# Designing an antibody Fv against Cas2

The target is the bacterial CRISPR-associated endoribonuclease Cas2.

Target sequence: MYFVVSYDISDDKRRTKIHNTLKSYGQRVQYSVFECDLTDTQYAKLRGRLSKLIKPDTDSIRFYFLCACCRGKVERIGGELPRDNTIFFV

Starting Fv: VH: QVQLVESGPALVKPTQTLTLTCSFSGFSFTNEFAAISWIRQPPGKALEWLALIWASDIKDYSSSLKTRLTISKDTSKSQVVLTMTNMDPVDTATYYCARDDGSEYSINDYLDLWGRGTLVTVSS VL: QPVLTQPPSASGTPGQRVTISCSGSSSNIGDNDISWYQQVPGTAPKLLIYGDDERPSGVPDRFSGSKSATSASLAISGLQSEDEADYYCAALKLTIIEYWVFGGGTKLTVL

Predicted starting complex, target first:
Amino acid sequence: MYFVVSYDISDDKRRTKIHNTLKSYGQRVQYSVFECDLTDTQYAKLRGRLSKLIKPDTDSIRFYFLCACCRGKVERIGGELPRDNTIFFV
Amino acid sequence: QVQLVESGPALVKPTQTLTLTCSFSGFSFTNEFAAISWIRQPPGKALEWLALIWASDIKDYSSSLKTRLTISKDTSKSQVVLTMTNMDPVDTATYYCARDDGSEYSINDYLDLWGRGTLVTVSS
Amino acid sequence: QPVLTQPPSASGTPGQRVTISCSGSSSNIGDNDISWYQQVPGTAPKLLIYGDDERPSGVPDRFSGSKSATSASLAISGLQSEDEADYYCAALKLTIIEYWVFGGGTKLTVL
Repeated sequence: MYFVVSYDISDDKRRTKIHNTLKSYGQRVQYSVFECDLTDTQYAKLRGRLSKLIKPDTDSIRFYFLCACCRGKVERIGGELPRDNTIFFV
Repeated sequence: QVQLVESGPALVKPTQTLTLTCSFSGFSFTNEFAAISWIRQPPGKALEWLALIWASDIKDYSSSLKTRLTISKDTSKSQVVLTMTNMDPVDTATYYCARDDGSEYSINDYLDLWGRGTLVTVSS
Repeated sequence: QPVLTQPPSASGTPGQRVTISCSGSSSNIGDNDISWYQQVPGTAPKLLIYGDDERPSGVPDRFSGSKSATSASLAISGLQSEDEADYYCAALKLTIIEYWVFGGGTKLTVL
């Protein structure tokens, strides 16, 4: 399954842990946006982990699933993101 | 009172299959954020993680042992079961089950509850 | 070669402050929360520190933890004879395969 995941996390420590989790599952395309291509089992693991990490009354995570036809229509305006090691919060 | 108890102790012969049961009480393994791990410790040696199972039935295994391990749960019996095939004398160790209590919306992972351990001896 | 590296031993006299280190890569230390376990010989491990520096209920405040990008530390102030034990650092790796990593353990001797 292919999807775009976007997150809005209020706590810096929690946001960093969510970011680091997502790095193992997909490619970062913006500061808080990843693109993932996962099996159903891998998605279930990711969703379970993210559900544990968020605080639902202050945080949100959105998943946008793309069918095969829509996957080829994703467009970008703007430059590439910096490499991981140069933009990370500690 | 919240506790975990491993079955055994056990004496097995090389090539036999080990089955260990972790019986839990005082908590419900239905919190989706909870997990139980199996960890072993050979005599005089360090702790080695083997496998985990979440209450949601998500499972992960040590990469070096995954072909020999199966973890499962029976929530109705309050049990988690580890099966390890093709036992060898090097697998002689104390085996522990341990819980990540799954505090709701916690960013921390830790093993807050450990069983007493069970000695598994693999004879020659 | 170990993912989390601890000194094999440490020692101190009663009343001293002792630290035990746990070293690793930033992906093993800085990116994860570190927990510490105390194991008195012949017994099961017990949780001592979680979340890098948090104490569970019942653990004396003379135990403290800290962490940097590549190292975690357990500090024991006011060392007592009952603190003689093995100490393990650990982290849960949050990759597609989730797994626990333990340090090699540190045997603390109280002189």

All structures and outcomes here are computed predictions, and none has been tested experimentally.

## The heavy chain and the target's basic residues

Step 1 makes the substitution H:Asp60→Trp in CDR-H2 (H: and L: mark the heavy and light chains, target residues have no prefix, and each chain is numbered sequentially). The aspartate forms a salt bridge with Lys45. The variant is expected to be a far weaker binder, so the starting design remains the current lead. No reliable pose emerges, but replacing a carboxylate with a bulky, neutral indole plausibly costs an important charge pair.

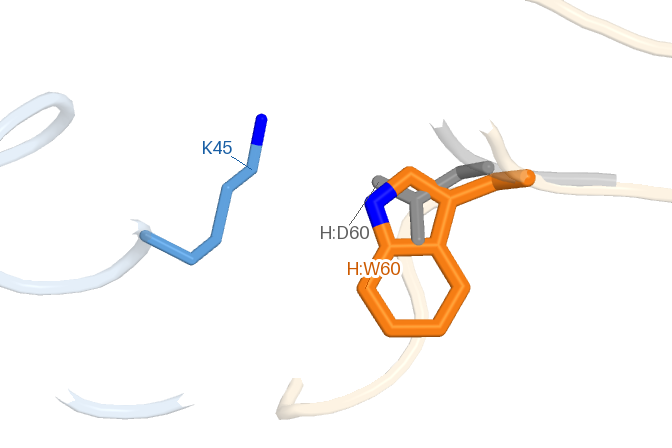
H:Asp60→Trp beside Lys45, with the old side chain in gray, the new one in orange and the target in blue. Throughout, dashed lines are the polar contacts of just the one model drawn; some don't hold up in repeat predictions, and the text doesn't count them.

Step 2 tries H:Glu104→Gln in CDR-H3, where the glutamate has no lasting contact with the target. The substitution is predicted to be tolerated, with no gain, and is not kept. The glutamine only grazes Ser51 and Lys52, suggesting that the charge matters little in this setting.

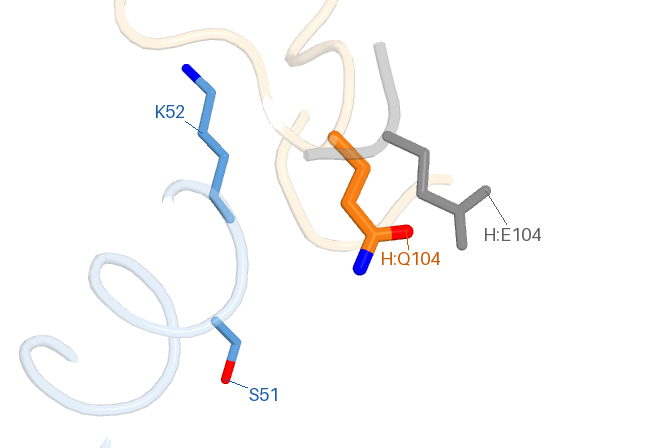
H:Glu104→Gln with Ser51 and Lys52.

In step 3, H:Ala35→Ile enlarges a CDR-H1 residue that makes no consistent target contact. This design outperforms the start in silico and becomes the current lead. The isoleucine merely brushes Arg49 and Lys52, too little to explain the gain. Its branched side chain may instead support the neighboring loops.

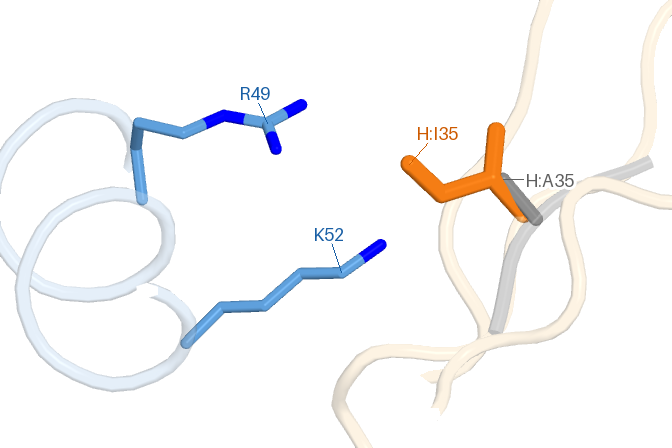
H:Ala35→Ile near Arg49 and Lys52.

Step 4 combines H:Ser106→Ile and H:Asn108→Thr. The serine lightly touches Lys52 and Leu53, and the asparagine just reaches Lys17. The pair is expected to reduce affinity and is dropped. Both new residues only skim Lys52, while H:Tyr105 loses its packing on Ile54. Beta-branched side chains may fit this loop poorly, though neither substitution can be blamed alone.

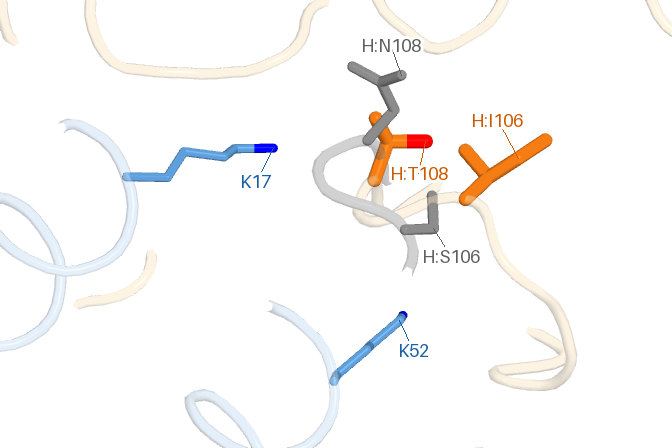
H:Ser106→Ile and H:Asn108→Thr with Lys17 and Lys52.

Step 5 is H:Ile107→Thr. The isoleucine lies against Lys13, Arg14 and Leu53, and its backbone hydrogen-bonds to Lys17. The variant underperforms the current lead in silico. Threonine keeps the backbone bond and packs against Arg14, Lys17 and Leu53, but no longer Lys13. Lysine and arginine have long aliphatic stems, which probably suit the larger, nonpolar isoleucine better.

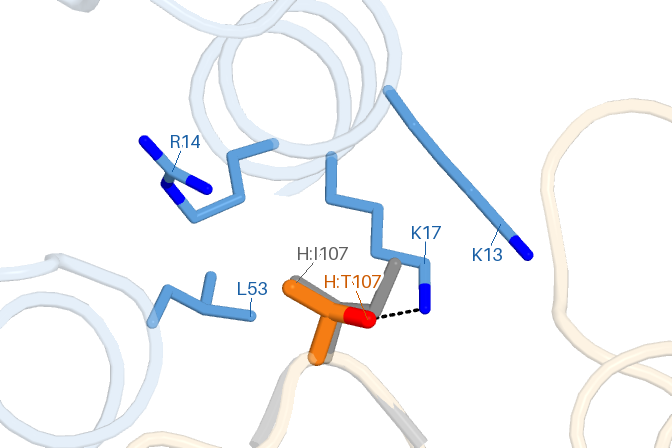
H:Ile107→Thr among Lys13, Arg14, Lys17 and Leu53.

## Heavy-chain aspartates and CDR-L3

Step 6 pairs H:Asp109→Trp with L:Thr95→Phe. The aspartate forms salt bridges with Arg49 and Lys52, and the threonine rests on Ser24. The combination is predicted to be severely damaging and is discarded. Tryptophan lies against the same basic residues without balancing their charge, and phenylalanine hardly reaches Ser24 and Tyr25. The lost salt bridges are a likely cause, although the substitutions are not separated.

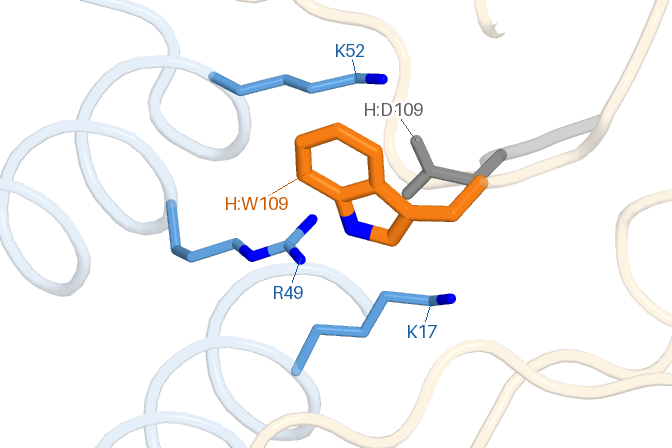
H:Asp109→Trp with Lys17, Arg49 and Lys52.

Step 7 introduces H:Asp60→Ser and L:Ile96→Pro. Both original residues engage Lys45, the aspartate by a salt bridge and the isoleucine through its backbone, while the isoleucine also contacts Ser24, Tyr25 and Gln42. A far weaker binder is expected, and the current lead stands. The complex cannot be modelled with confidence. Serine lacks the charge and proline restricts the backbone, so either could loosen the hold on Lys45.

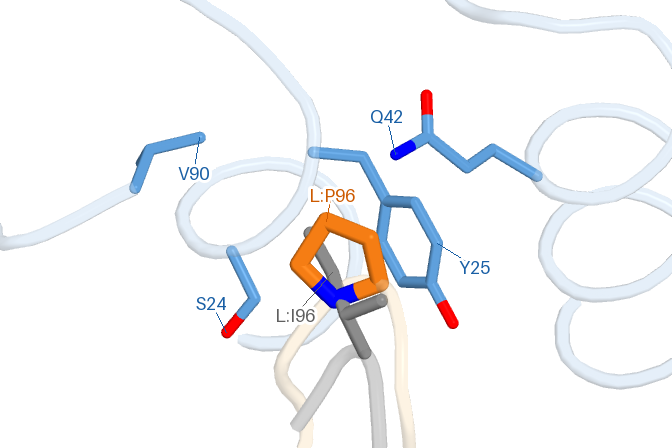
L:Ile96→Pro with Ser24, Tyr25 and Gln42.

## CDR-H3 and CDR-L3 along the target helices

Step 8 brings together H:Glu104→Gln and H:Tyr105→Gly. In the current lead the glutamate grazes Lys52, while the tyrosine covers Ile54, Lys55 and Pro56 and shares a main-chain hydrogen bond with Lys52. The pair is expected to enhance affinity, and both substitutions are carried forward. The glycine backbone now bonds to the backbones of Lys52 and Ile54, and the glutamine bonds to the Ser51 backbone and leans on Pro56. Since glutamine alone makes no difference in step 2, removing the ring probably lets the loop settle against the end of this helix, where the amide becomes useful.

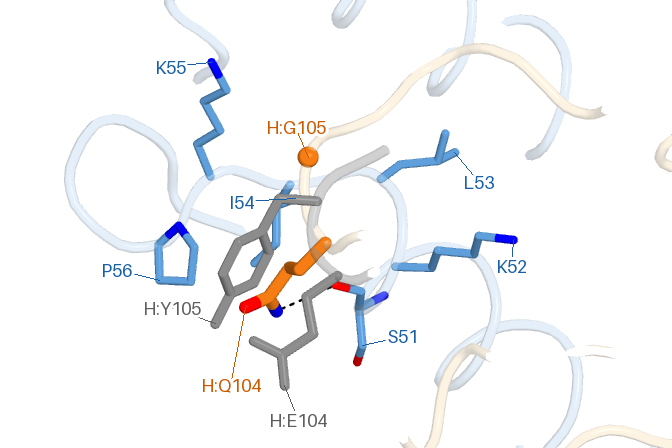
H:Glu104→Gln and H:Tyr105→Gly along the stretch from Ser51 to Pro56.

Step 9 makes L:Leu94→Trp and L:Ile96→Ser. The leucine contacts Lys17 and Arg49; the isoleucine sits against Ser24, Tyr25 and Gln42, with a backbone bond to Lys45. In silico, this design underperforms the current lead. Tryptophan packs against Thr21, Arg49 and Leu53, but serine keeps only faint contact with Ser24, Tyr25 and Lys45. The loss at L:96 may outweigh anything the indole adds.

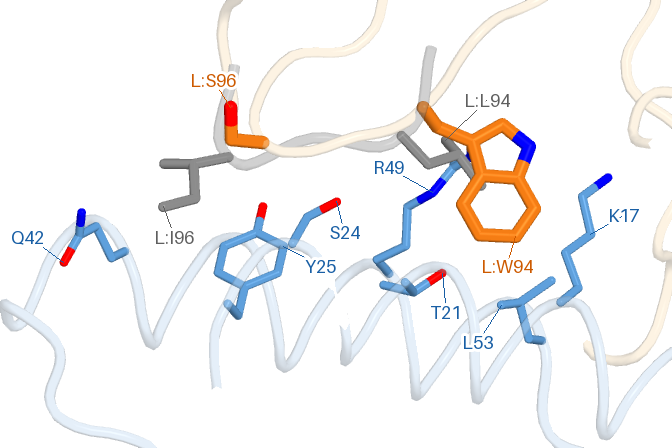
L:Leu94→Trp and L:Ile96→Ser with Lys17, Thr21, Ser24, Tyr25, Gln42, Arg49 and Leu53.

Step 10, H:Gly105→Phe, replaces the glycine that bonds to the main chain of Lys52 and Ile54. It is expected to reduce affinity, so glycine stays. The ring covers Ile54, Lys55 and Pro56 much as tyrosine does, but the Ile54 backbone bond disappears and H:Gln104 lets go of Ser51 and Pro56. Close backbone approach appears to be worth more here than aromatic packing.

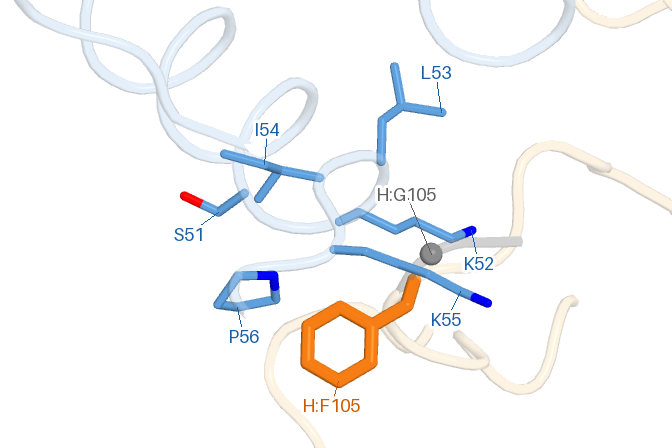
H:Gly105→Phe beside the target segment from Ser51 to Pro56.

## The light chain around Arg49

Step 11 tests L:Leu92→Asp, at a CDR-L3 leucine that scarcely touches Arg49. The substitution is predicted to be damaging and is set aside. The aspartate forms salt bridges with Lys17 and Arg49, but H:Asp109 and L:Glu98 both lose theirs to Arg49. The added acid seems to compete for an arginine that already has partners.

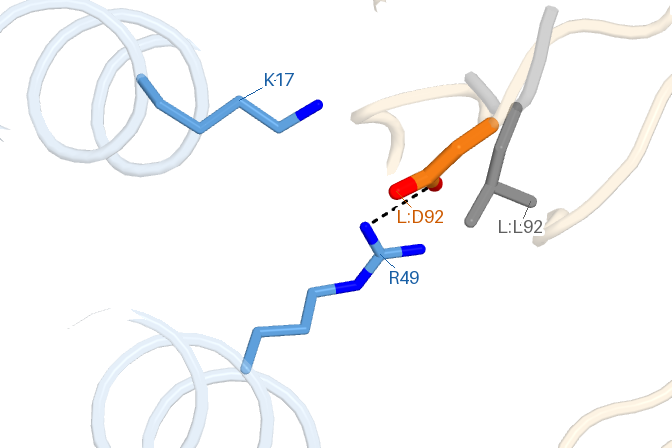
L:Leu92→Asp with Lys17 and Arg49.

Step 12 joins L:Asp31→Lys in CDR-L1 with L:Leu92→Phe. The old residues make glancing contact with Asn20 and Arg49, respectively. The variant performs on a par with the current lead in silico and is not adopted. The lysine sits near the like-charged Lys23, and phenylalanine only brushes Arg49. Both positions may have some latitude, unless opposing effects cancel.

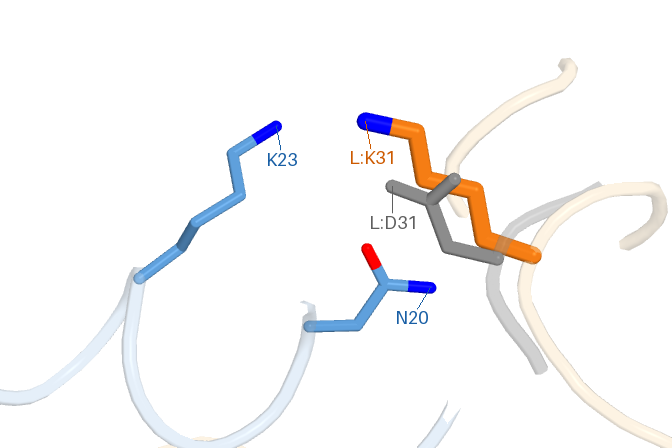
L:Asp31→Lys near Asn20 and Lys23.

In step 13, L:Leu92→Asn changes the same leucine at the edge of Arg49. The result is expected to be a weaker binder, and leucine is retained. Asparagine has no persistent target contact, yet H:Asp109 and L:Glu98 again lose Arg49. Charge competition therefore cannot be the whole explanation for step 11. Taken together, the variants suggest that a hydrophobic residue at L:92 keeps the surrounding loops positioned for those salt bridges.

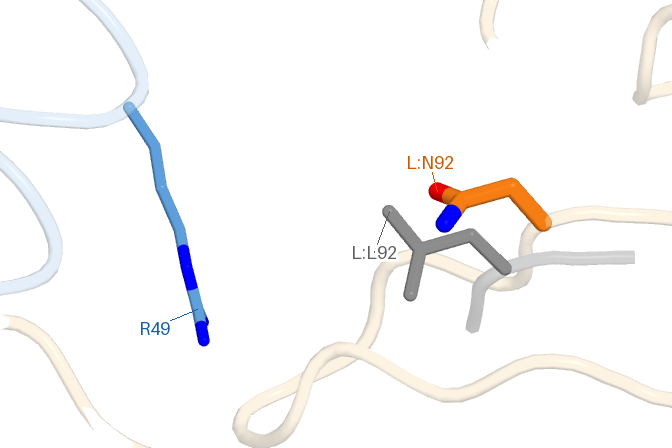
L:Leu92→Asn with Arg49.

## The heavy-chain loops around Lys52

Step 14 is H:Asp109→Pro. In the current lead this aspartate pairs with Lys17, Arg49 and Lys52. The substitution is expected to reduce affinity sharply and is rejected. Proline makes no sustained contact, and H:Ile107 loses its backbone bond to Lys17. Read alongside step 6, this points to a need for negative charge within the basic cluster, though proline may also distort the loop.

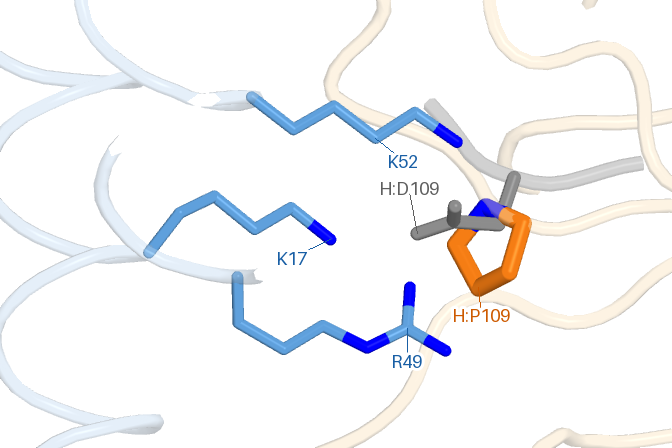
H:Asp109→Pro with Lys17, Arg49 and Lys52.

Step 15 combines H:Phe33→Gly and H:Gly105→Asp. The phenylalanine rests on Ser51 and Lys52, and the glycine bonds to the backbones of Lys52 and Ile54. The variant underperforms the current lead in silico. H:Gly33 makes a backbone bond to Lys52, but H:Asp105 only skims that residue, and H:Gln104 loses Ser51 and Pro56. A side chain at H:105 may again obstruct close approach, and the missing ring at H:33 could also contribute.

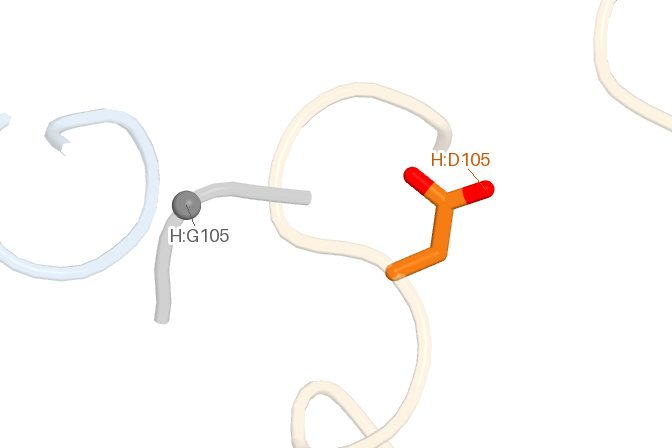
H:Gly105→Asp, with the old binder overlaid on the new pose and no target residue near enough to draw.

## The surface around Lys17 and Thr21

Step 16 makes H:Ser103→Val and L:Leu94→Ile. The serine just reaches Lys52, and the leucine lies against Lys17 and Arg49. Together they are predicted to be advantageous, and the variant becomes the current lead. Valine still only grazes Lys52, while isoleucine packs against Thr21 and Arg49. Nearby, H:Gln104 gains contact with Lys52 and the L:Thr95 backbone bonds to Tyr25. Beta-branching may steady these loops, but the credit cannot be divided between the substitutions.

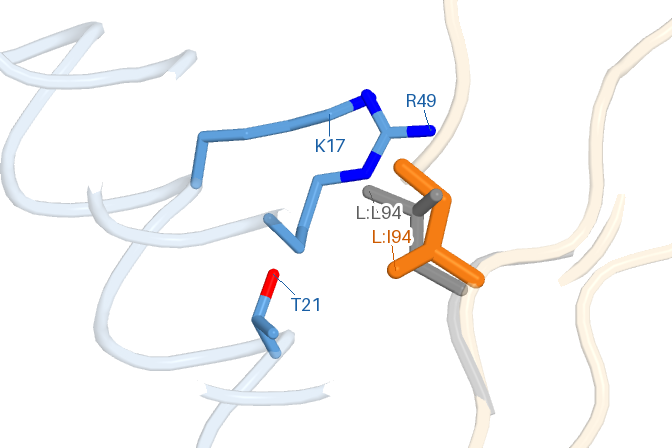
L:Leu94→Ile with Lys17, Thr21 and Arg49.

Step 17 tries L:Asp33→Asn with L:Ile94→Glu. The aspartate forms a salt bridge with Lys17, and the isoleucine contacts Thr21 and Arg49. A weaker binder is expected, so neither is kept. Asparagine disengages, while glutamate takes over the Lys17 bridge, hydrogen-bonds to Thr21, makes a backbone bond to Ser24 and lies against Arg49. However, L:Ile96 loses its backbone bond to Lys45. Relocating the charge may pull CDR-L3 out of position.

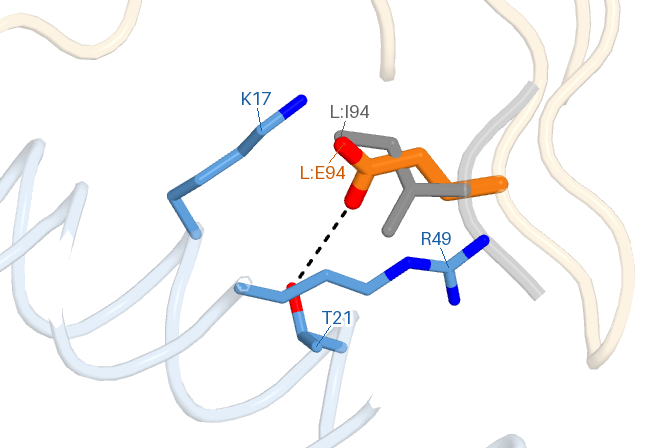
L:Ile94→Glu with Lys17, Thr21 and Arg49.

## The interface as a whole

The best design overall comes from step 16 and carries H:Ala35→Ile, H:Ser103→Val, H:Glu104→Gln, H:Tyr105→Gly and L:Leu94→Ile. It far outperforms the start in silico, and its interface is modelled with confidence.

Final Fv: VH: QVQLVESGPALVKPTQTLTLTCSFSGFSFTNEFAIISWIRQPPGKALEWLALIWASDIKDYSSSLKTRLTISKDTSKSQVVLTMTNMDPVDTATYYCARDDGVQGSINDYLDLWGRGTLVTVSS VL: QPVLTQPPSASGTPGQRVTISCSGSSSNIGDNDISWYQQVPGTAPKLLIYGDDERPSGVPDRFSGSKSATSASLAISGLQSEDEADYYCAALKITIIEYWVFGGGTKLTVL

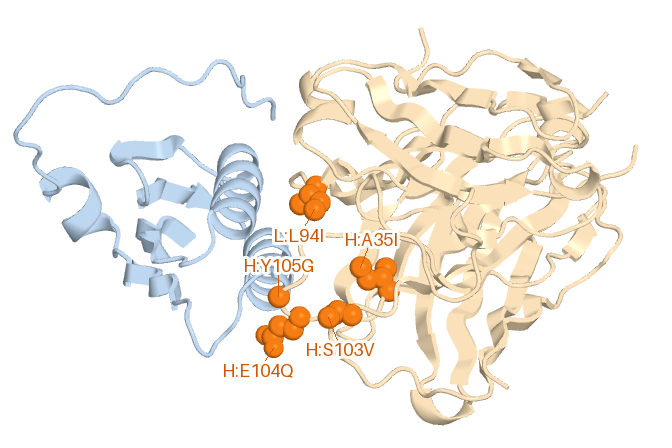
The final complex, with Cas2 in pale blue, the Fv in pale orange and the side chains that differ from the start as orange spheres.

Against this basic surface, the predictions favor well-placed acidic side chains: H:Asp109 among Lys17, Arg49 and Lys52, H:Asp60 at Lys45, L:Asp33 at Lys17 and L:Glu98 at Arg49. Around them they favor nonpolar packing, with H:Ile107 on Lys13 and Arg14, L:Ile94 on Thr21 and Arg49, and L:Ile96 on Tyr25 and Gln42. H:Phe33, H:Trp54 and H:Ile58 add further packing, though none is varied on its own.

Along Ser51 to Pro56, the preferred arrangement is glycine at H:105 beside glutamine at H:104, which together hydrogen-bond to the target's backbone. Hydrophobic residues at H:35 and L:92 are also favored, despite making little direct contact.

The predictions argue against removing the acids at H:60 and H:109, adding a side chain at H:105, or placing small polar residues at H:107 and L:92. They also disfavor a new salt bridge that comes at the expense of existing ones.